The target was bacterial chorismate mutase.

Target sequence: MEEKIQGLPGGGGKQGSGGTKVRGLRGAVDVPENTAAAILTATEGLLREILARNRLAVEDIISAIFTVTPDLNAAFPAEAARRLGWQEVALMCATEIPVPGSLPGVVRVLIHAYSDREPVHVYLGRAAQLRPDLR

Starting minibinder: GENEDGEIVLEAPVYSKKLGIYLYPYLESDSYKEALSSARKAIRKLERVIKEGEDDEEDLIILKKMLEAMKVMEKYVKELVEEEEAQ

Structure prediction before any mutation:
């Protein structure tokens, strides 16, 4: 890829202290409707952004936990990870507690991966309002 | 079950007493043997990470729960492989 030729990394997090170690990476994305296509497309986009912004290869990923708000039950978001080639990654799904006032139509993920960078957490679409403190 | 591409999709709810929720370990493969192989590779990776013990306390707790859930799934898939081989 271009980074290999140039020797310069693309965008991503700052170099983390302690070298390469297991790091938690979080993200969320809103889903426009409760259909398998919408859930999987949004989740796939979220996963691609997390890997890109954290400069991760699939081989670095140890596990992922997906949660969905209860209104999203048309597909397991973990299927998006398998479609991206995460065949040897432990994947779990769960449903969220429906706290009144919480944003509906959201897929959240917690990824554990080997990384030598400070985590860059990714909140897309309307889910960005969940972490207004992130850039 | 099978997805629309004919791949085998496996999910088995695991109640987490500590979290008070059902966890859904997810596997998708062309065959039960492939699913078992994938589950075992994921388990070995988790076991290695936990044995190294370099993670912060919260991360370690979560990884151990992932391992527990994956072992339940591995047992389930192993039974499916054995049933298929017995036919």
């Amino acid at each position: 890829m271009e980074e290999k030729i140039q020797g310069l990394p693309g965008g991503g997090g700052k170099q983390g202290s302690g070298g390469t170690k297991v790091r938690g990476l979080r993200g969320a994305v809103d889903v426009p409707e409760n259909t398998a296509a919408a859930i999987l497309t949004a989740t796939e986009g979220l996963l691609r952004e997390i890997l890109a912004r954290n400069r991760l290869a699939v081989e670095d990923i140890i596990s992922a936990i997906f949660t969905v708000t209860p209104d999203l039950n048309a597909a397991f978001p973990a299927e998006a990870a398998r479609r991206l080639g995460w065949q040897e990654v432990a994947l779990m799904c769960a449903t969220e507690i429906p706290v009144p006032g919480s944003l509906p139509g959201v897929v959240r993920v917690l990824i554990h991966a080997y990384s030598d960078r400070e985590p860059v957490h990714v909140y897309l679409g309307r889910a960005a309002q969940l972490r207004p403190d992130l850039r | 079950g099978e997805n629309e591409d004919g791949e085998i999709v496996l999910e088995a709810p695991v109640y987490s007493k500590k979290l008070g929720i059902y966890l859904y370990p997810y596997l998708e493969s062309d065959s039960y043997k492939e699913a078992l192989s994938s589950a075992r590779k994921a388990i070995r990776k988790l076991e290695r990470v936990i044995k190294e013990g370099e993670d912060d306390e919260e991360d370690l707790i979560i990884l151990k729960k992932m391992l527990e859930a994956m072992k339940v799934m591995e047992k389930y898939v192993k039974e499916l492989v054995e049933e298929e081989e017995a036919q």

Nothing was measured in the laboratory: the structures and the effect of each mutation were all computed predictions.

The first candidate changed alanine 69 to methionine in the binder's second helix, and computed binding stayed about level. Ala69 already rested against the target's Met92, and the longer side chain found no additional partner. Elsewhere, binder Tyr26 lost its packing against target Arg82. The starting design remained the current lead.

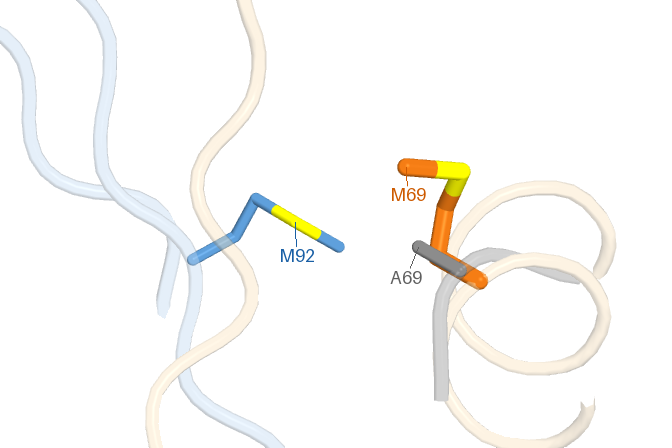
Alanine 69 to methionine beside target Met92, with the old side chain in gray, the new one in orange and the target in blue. Each close-up shows one of several predicted models, with close polar atoms joined by dashes; a bond that most other predictions lack is treated as absent in the text.

Mutating tyrosine 26 to valine, in the binder's fourth strand, also made little difference to the modelled interface. Valine gave up the contacts with target Glu79 and Arg82 but still touched Phe76 and Ala78, and the backbone hydrogen bond to Leu91 survived. Valine suits a strand, and the backbone pairing may have mattered more here than the reach of the ring. The mutation was not kept.

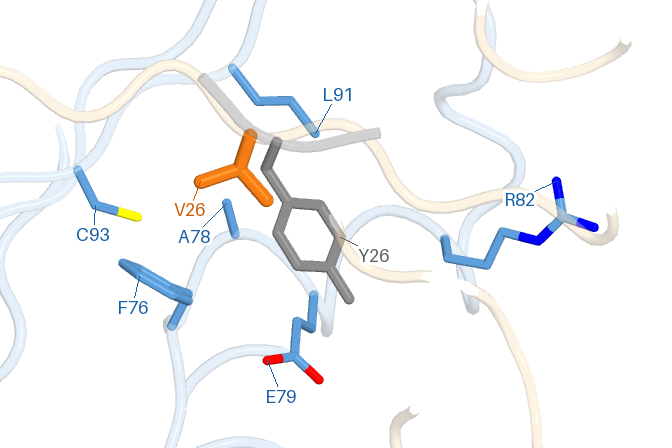
Tyrosine 26 to valine, with target Phe76, Ala78, Glu79, Arg82 and Leu91.

The next candidate combined glutamate 52 to isoleucine in the first helix with isoleucine 62 to glycine in the second, and computed binding went down. Binder Glu52 had hydrogen-bonded to target Tyr114, while binder Ile62 had lain against target Leu110 and His112. Neither replacement held a steady contact. Glycine also tends to loosen a helix, though the cost could not be assigned to either mutation alone.

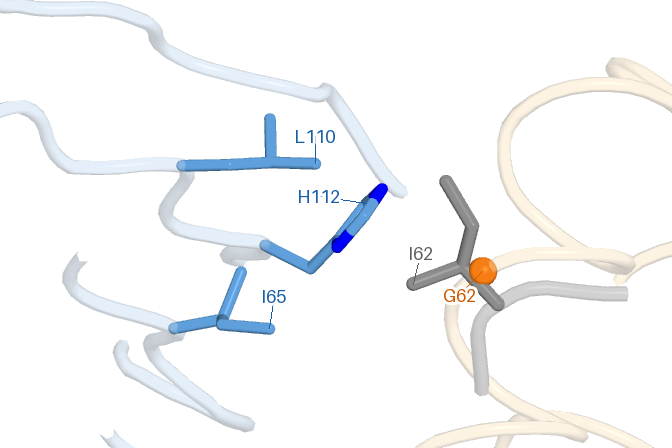
Isoleucine 62 to glycine, near target Ile65, Leu110 and His112.

With methionine 66 to lysine, in the second helix, the modelled interface deteriorated sharply. Methionine had nestled among target Ser63, Ile65, Ala90 and Met92, whereas the lysine variant could not be placed reliably on the target. A plausible reading was that this largely nonpolar patch could not accommodate a long, positively charged side chain.

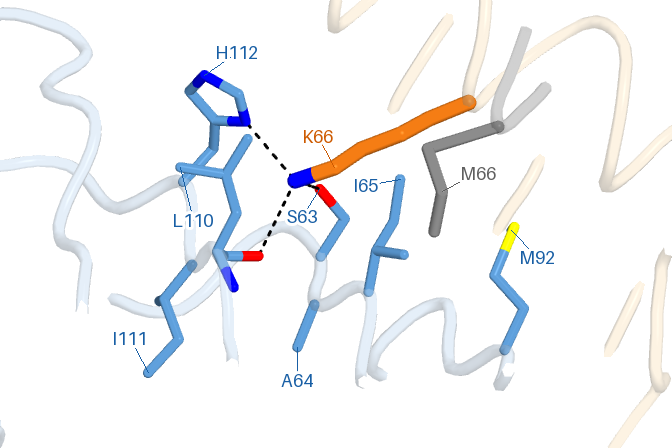
Methionine 66 to lysine, among target residues including Ser63, Ile65, Met92 and His112.

Leucine 63 to phenylalanine, in the same helix, was computed to be roughly neutral. The ring kept leucine's contact with target His112 and also reached Val22. Around it, binder Leu46 picked up target Ala90, while binder Ile62 let go of target Leu110. The gains and the loss may have offset each other, and the current lead was unchanged.

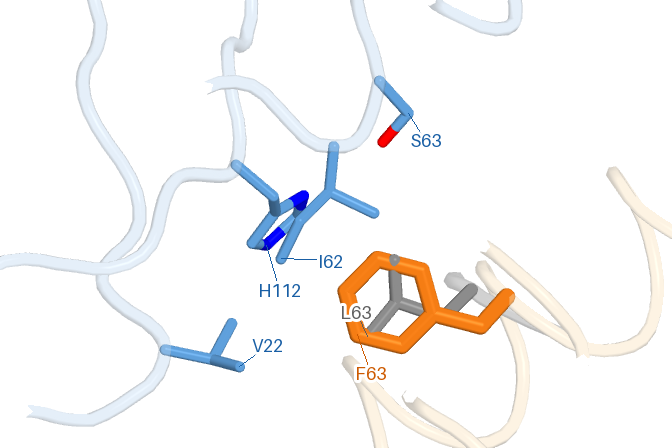
Leucine 63 to phenylalanine, with target Val22, Ile62, Ser63 and His112.

Tyrosine 24 to leucine and leucine 27 to arginine, made together in the fourth strand, were computed to be strongly unfavorable. Tyr24 had leaned on target Phe76 and Cys93 and paired with the Cys93 backbone, while Leu27 had only grazed target Arg82. No trustworthy binding arrangement emerged for the variant. Losing the ring or bringing a positive charge near Arg82 could have upset the strand pairing, but the two effects were not separated.

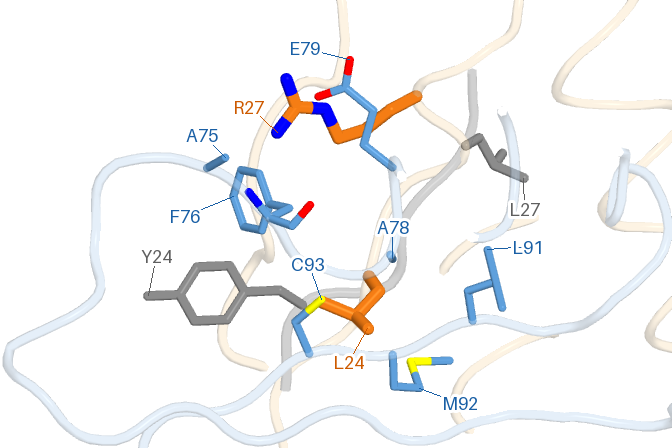
Tyrosine 24 to leucine and leucine 27 to arginine, laid onto the earlier design's pose near target Phe76, Leu91, Met92 and Cys93.

Computed binding fell when the mutation was aspartate 55 to tryptophan, in the loop between the binder's helices. The aspartate had no persistent partner in the starting design. Tryptophan reached target Val22, and binder Leu46 gained a contact with target Ala90. These added contacts did not explain the decline, and the candidate was set aside.

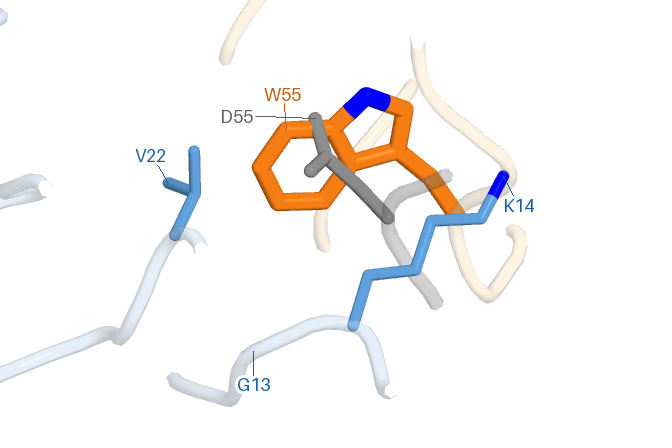
Aspartate 55 to tryptophan near target Gly13, Lys14 and Val22, with the old binder laid onto the new pose.

Another candidate paired asparagine 3 to histidine, in the first strand, with valine 49 to tryptophan, in the first helix, and the modelled interface deteriorated severely. Asn3 had merely brushed target Glu79, but Val49 had sat against target Ile62 and Tyr114. The variant's position on the target was too uncertain to interpret. Crowding by the bulky indole seemed the likelier cause, although the histidine could not be excluded.

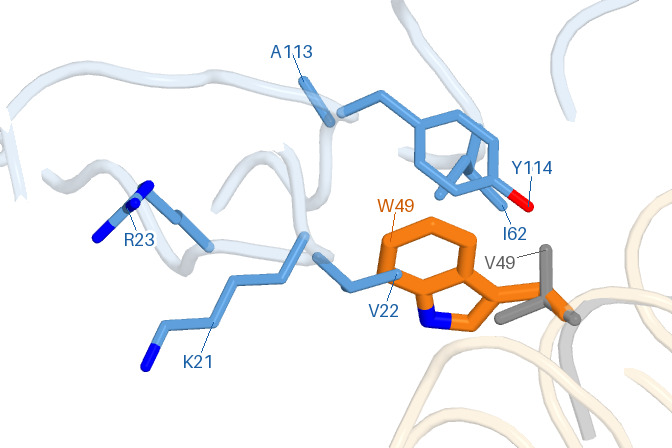
Valine 49 to tryptophan, laid onto the earlier design's pose near target Val22, Ile62 and Tyr114.

With glutamate 11 to valine, in the second strand, the modelled interface improved. Both side chains lay against target Phe76, so the difference probably came from the character of that contact. A small hydrocarbon is a better neighbor for a phenyl ring than a carboxylate that prefers water, and valine's branching also favors a strand. This candidate became the current lead, carrying Val11 forward.

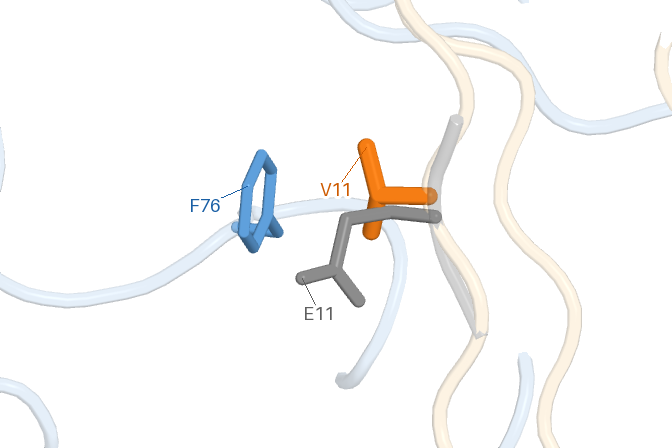
Glutamate 11 to valine, beside target Phe76.

On that background, alanine 42 to valine and valine 49 to phenylalanine, both in the first helix, lowered computed binding. Val42 touched target Glu88 as well as Ala90, and Phe49 kept the target partners valine had in the current lead: Val22, Ile62 and Tyr114. However, binder Lys45, Ile62 and Met70 lost their packing against target Ile62, His112 and Ala90, respectively. The combined bulk may have propped the helices away from the surface.

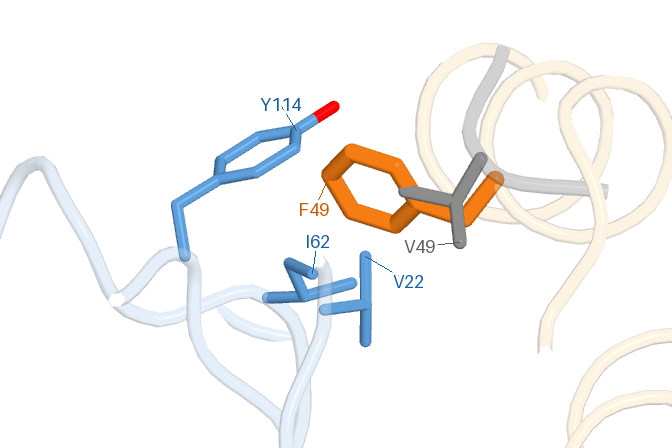
Valine 49 to phenylalanine, with target Val22, Ile62 and Tyr114.

Tyrosine 22 to phenylalanine, in the fourth strand, left the modelled interface essentially as it was. Either ring only skimmed target Cys93 and Ala94, which suggested that the hydroxyl contributed little there. The current lead kept its tyrosine.

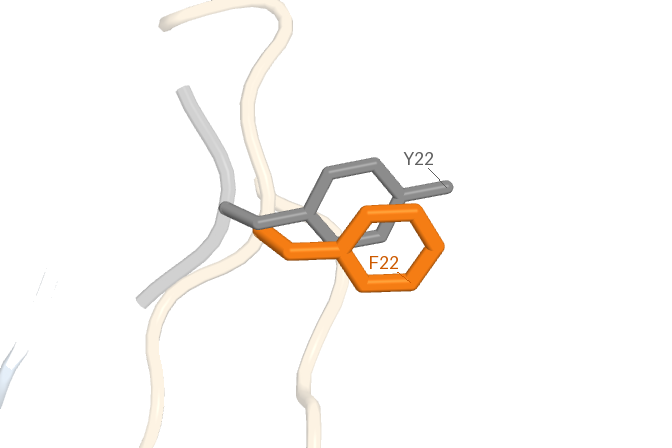
Tyrosine 22 to phenylalanine, with no target residue close enough to be drawn.

Methionine 66 to glutamate, in the second helix, was computed to be favorable. Glutamate gave up target Ala90 but still lay against Ile65 and Met92, and it formed a hydrogen bond with Ser63, which methionine had simply touched. Binder Leu46 also gained target Ile62. The contrast with lysine suggested that this site could take a charge if the side chain accepted a hydrogen bond from the serine. Glu66 joined Val11 in the current lead.

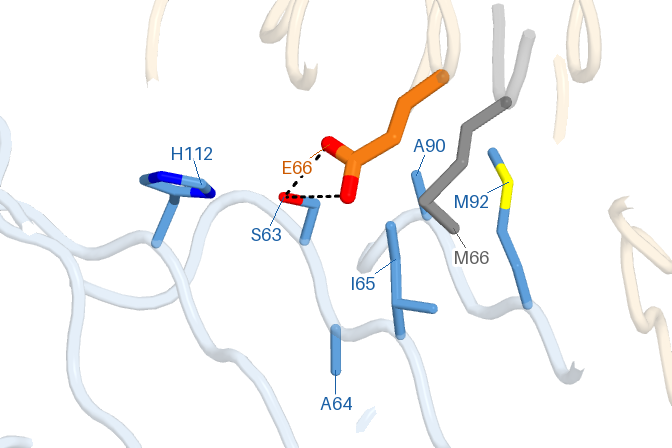
Methionine 66 to glutamate, with target Ser63, Ile65, Ala90 and Met92.

Computed binding dropped steeply with alanine 42 to phenylalanine and leucine 46 to valine, a turn apart in the first helix. Where alanine had met only target Ala90, the ring spread over Glu88 and Val89 too. Leu46 had covered target Ile62 and Ala90, but valine scarcely reached the former. Binder Tyr26 and Met70 also lost their packing against target Arg82 and Ala90, respectively. A bulge next to a gap may have spoiled the fit of the helix.

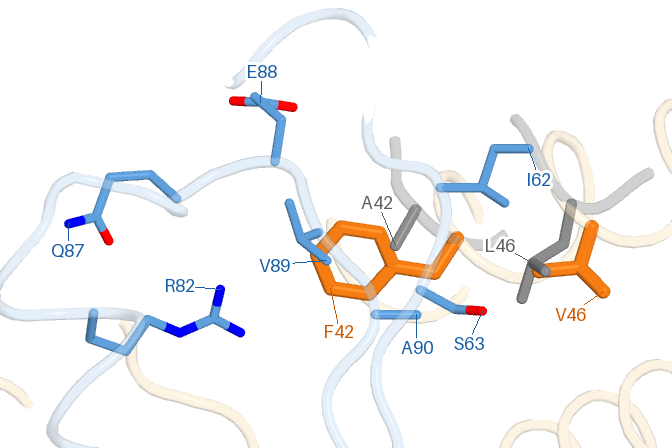
Alanine 42 to phenylalanine and leucine 46 to valine, near target Ile62, Glu88, Val89 and Ala90.

In the loop between the helices, aspartate 56 to tyrosine had no appreciable effect on computed binding. Aspartate had made only glancing contact with target Lys14, whereas tyrosine settled against Val22. Meanwhile, the hydrogen bond from binder Glu52 to target Tyr114 disappeared, perhaps cancelling any benefit. The mutation was not carried forward.

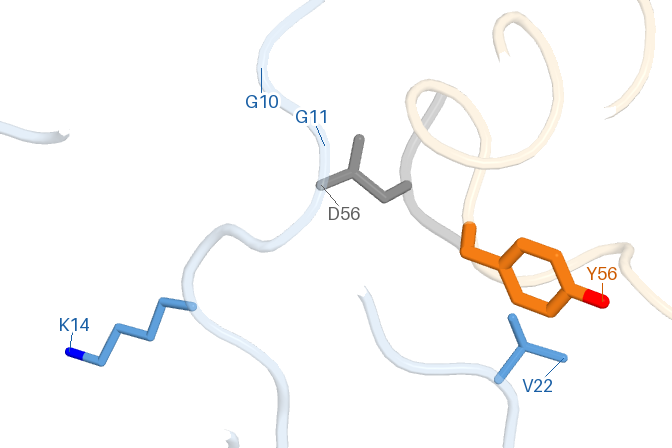
Aspartate 56 to tyrosine, with target Gly10, Gly11, Lys14 and Val22.

Serine 38 to aspartate in the first helix, together with isoleucine 62 to valine in the second, was computed to be about neutral. Ser38 had hovered at the edge of target Arg82 and Gln87. Aspartate hydrogen-bonded to Gln87 but also brought its negative charge close to Glu88, a possible trade-off. Binder Val62 preserved the contacts with target Leu110 and His112 and added Pro9. Neither mutation was retained.

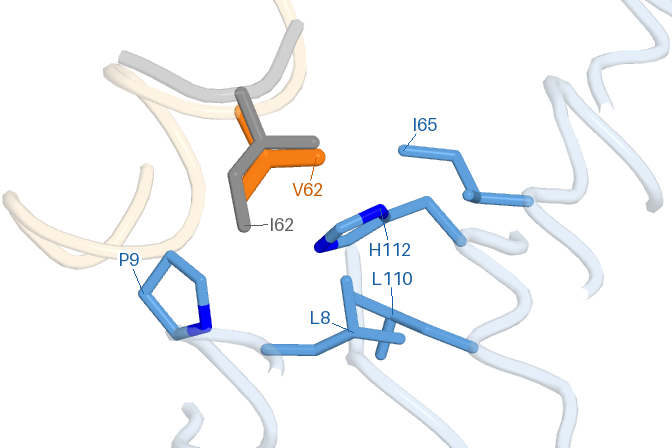
Isoleucine 62 to valine, with target Pro9, Ile65, Leu110 and His112.

Lysine 45 to tyrosine, in the first helix, made the modelled interface deteriorate. Lysine had donated a hydrogen bond to the backbone of target Ile61 while lying along Ile62. Tyrosine bonded to the backbone of target Glu59 instead and touched both Ile62 and Tyr114, but binder Leu46 lost its hold on target Ile62. A flexible, charged side chain probably suited this stretch of backbone better than a rigid ring.

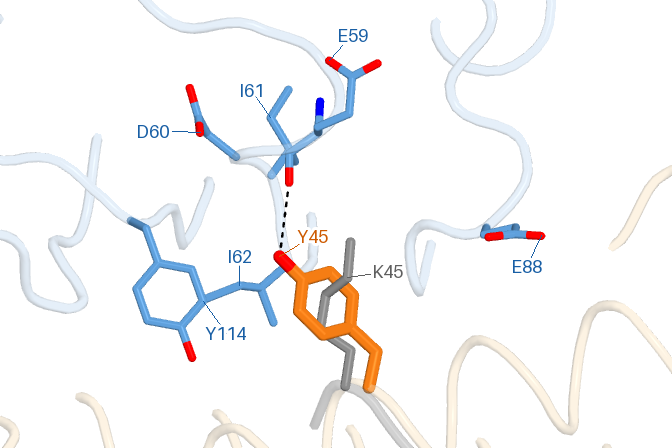
Lysine 45 to tyrosine, with target Glu59, Ile61, Ile62 and Tyr114.

When aspartate 55 to methionine, in the loop, was combined with lysine 65 to alanine, in the second helix, computed binding went up. In the current lead, Asp55 had formed a salt bridge with target Lys21. Methionine lay against target Val22 instead, and neighboring binder Glu54 paired its backbone with that valine. Position 65 had no steady target contact before or after. Binder Lys45 gained a hydrogen bond to the backbone of target Glu59, while binder Lys41 lost its salt bridge to target Glu88. Binder Tyr26 and Leu46 also slipped off target Arg82 and Ile62, respectively.

Since tryptophan had reached Val22 too, that contact alone was apparently not enough. The more flexible methionine may have allowed the backbone pairing, though helix-favoring Ala65 could also have contributed. Both mutations were kept.

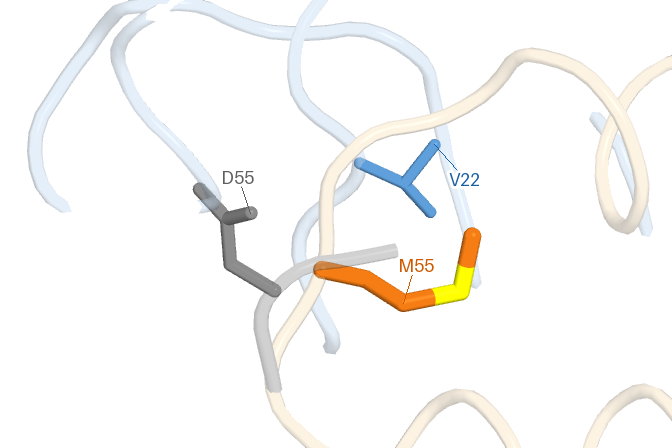
Aspartate 55 to methionine beside target Val22, with the old binder laid onto the new pose.

That candidate, carrying Val11, Met55, Ala65 and Glu66, was the best overall. Its interface was predicted with confidence, and its computed binding was far better than that of the starting design.

Final minibinder: GENEDGEIVLVAPVYSKKLGIYLYPYLESDSYKEALSSARKAIRKLERVIKEGEMDEEDLIILKAELEAMKVMEKYVKELVEEEEAQ

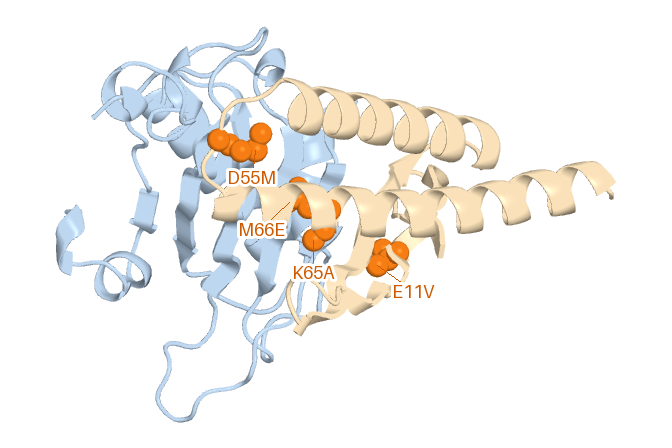
The whole final complex, with the target in pale blue, the binder in pale orange and the side chains that differ from the start as orange spheres.

Taken together, the predictions favored a binder whose strand paired with target Cys93 and Leu91 through positions 24 and 26, with a nonpolar residue at binder position 11 against target Phe76. Binder position 26 tolerated valine, whereas Tyr24 seemed safer left alone. On the second helix, they favored glutamate at 66 to hydrogen-bond with target Ser63. Around it, hydrophobic binder residues at 62, 63 and 70 covered target Leu110, His112, Ala90 and Met92, and binder Asp59 hydrogen-bonded to target His112.

On the binder's first helix, the preferred pattern was a small residue at 42, lysine at 45 and modest aliphatic side chains at 46 and 49. In the loop, it was methionine at 55 against target Val22, tested only alongside alanine at 65. The predictions disfavored lysine at binder position 66, tyrosine at 45 and tryptophan at 55. On the less direct evidence of paired mutations, they also argued against extra bulk at 42 or 49, glycine at 62, and leucine at 24 with arginine at 27.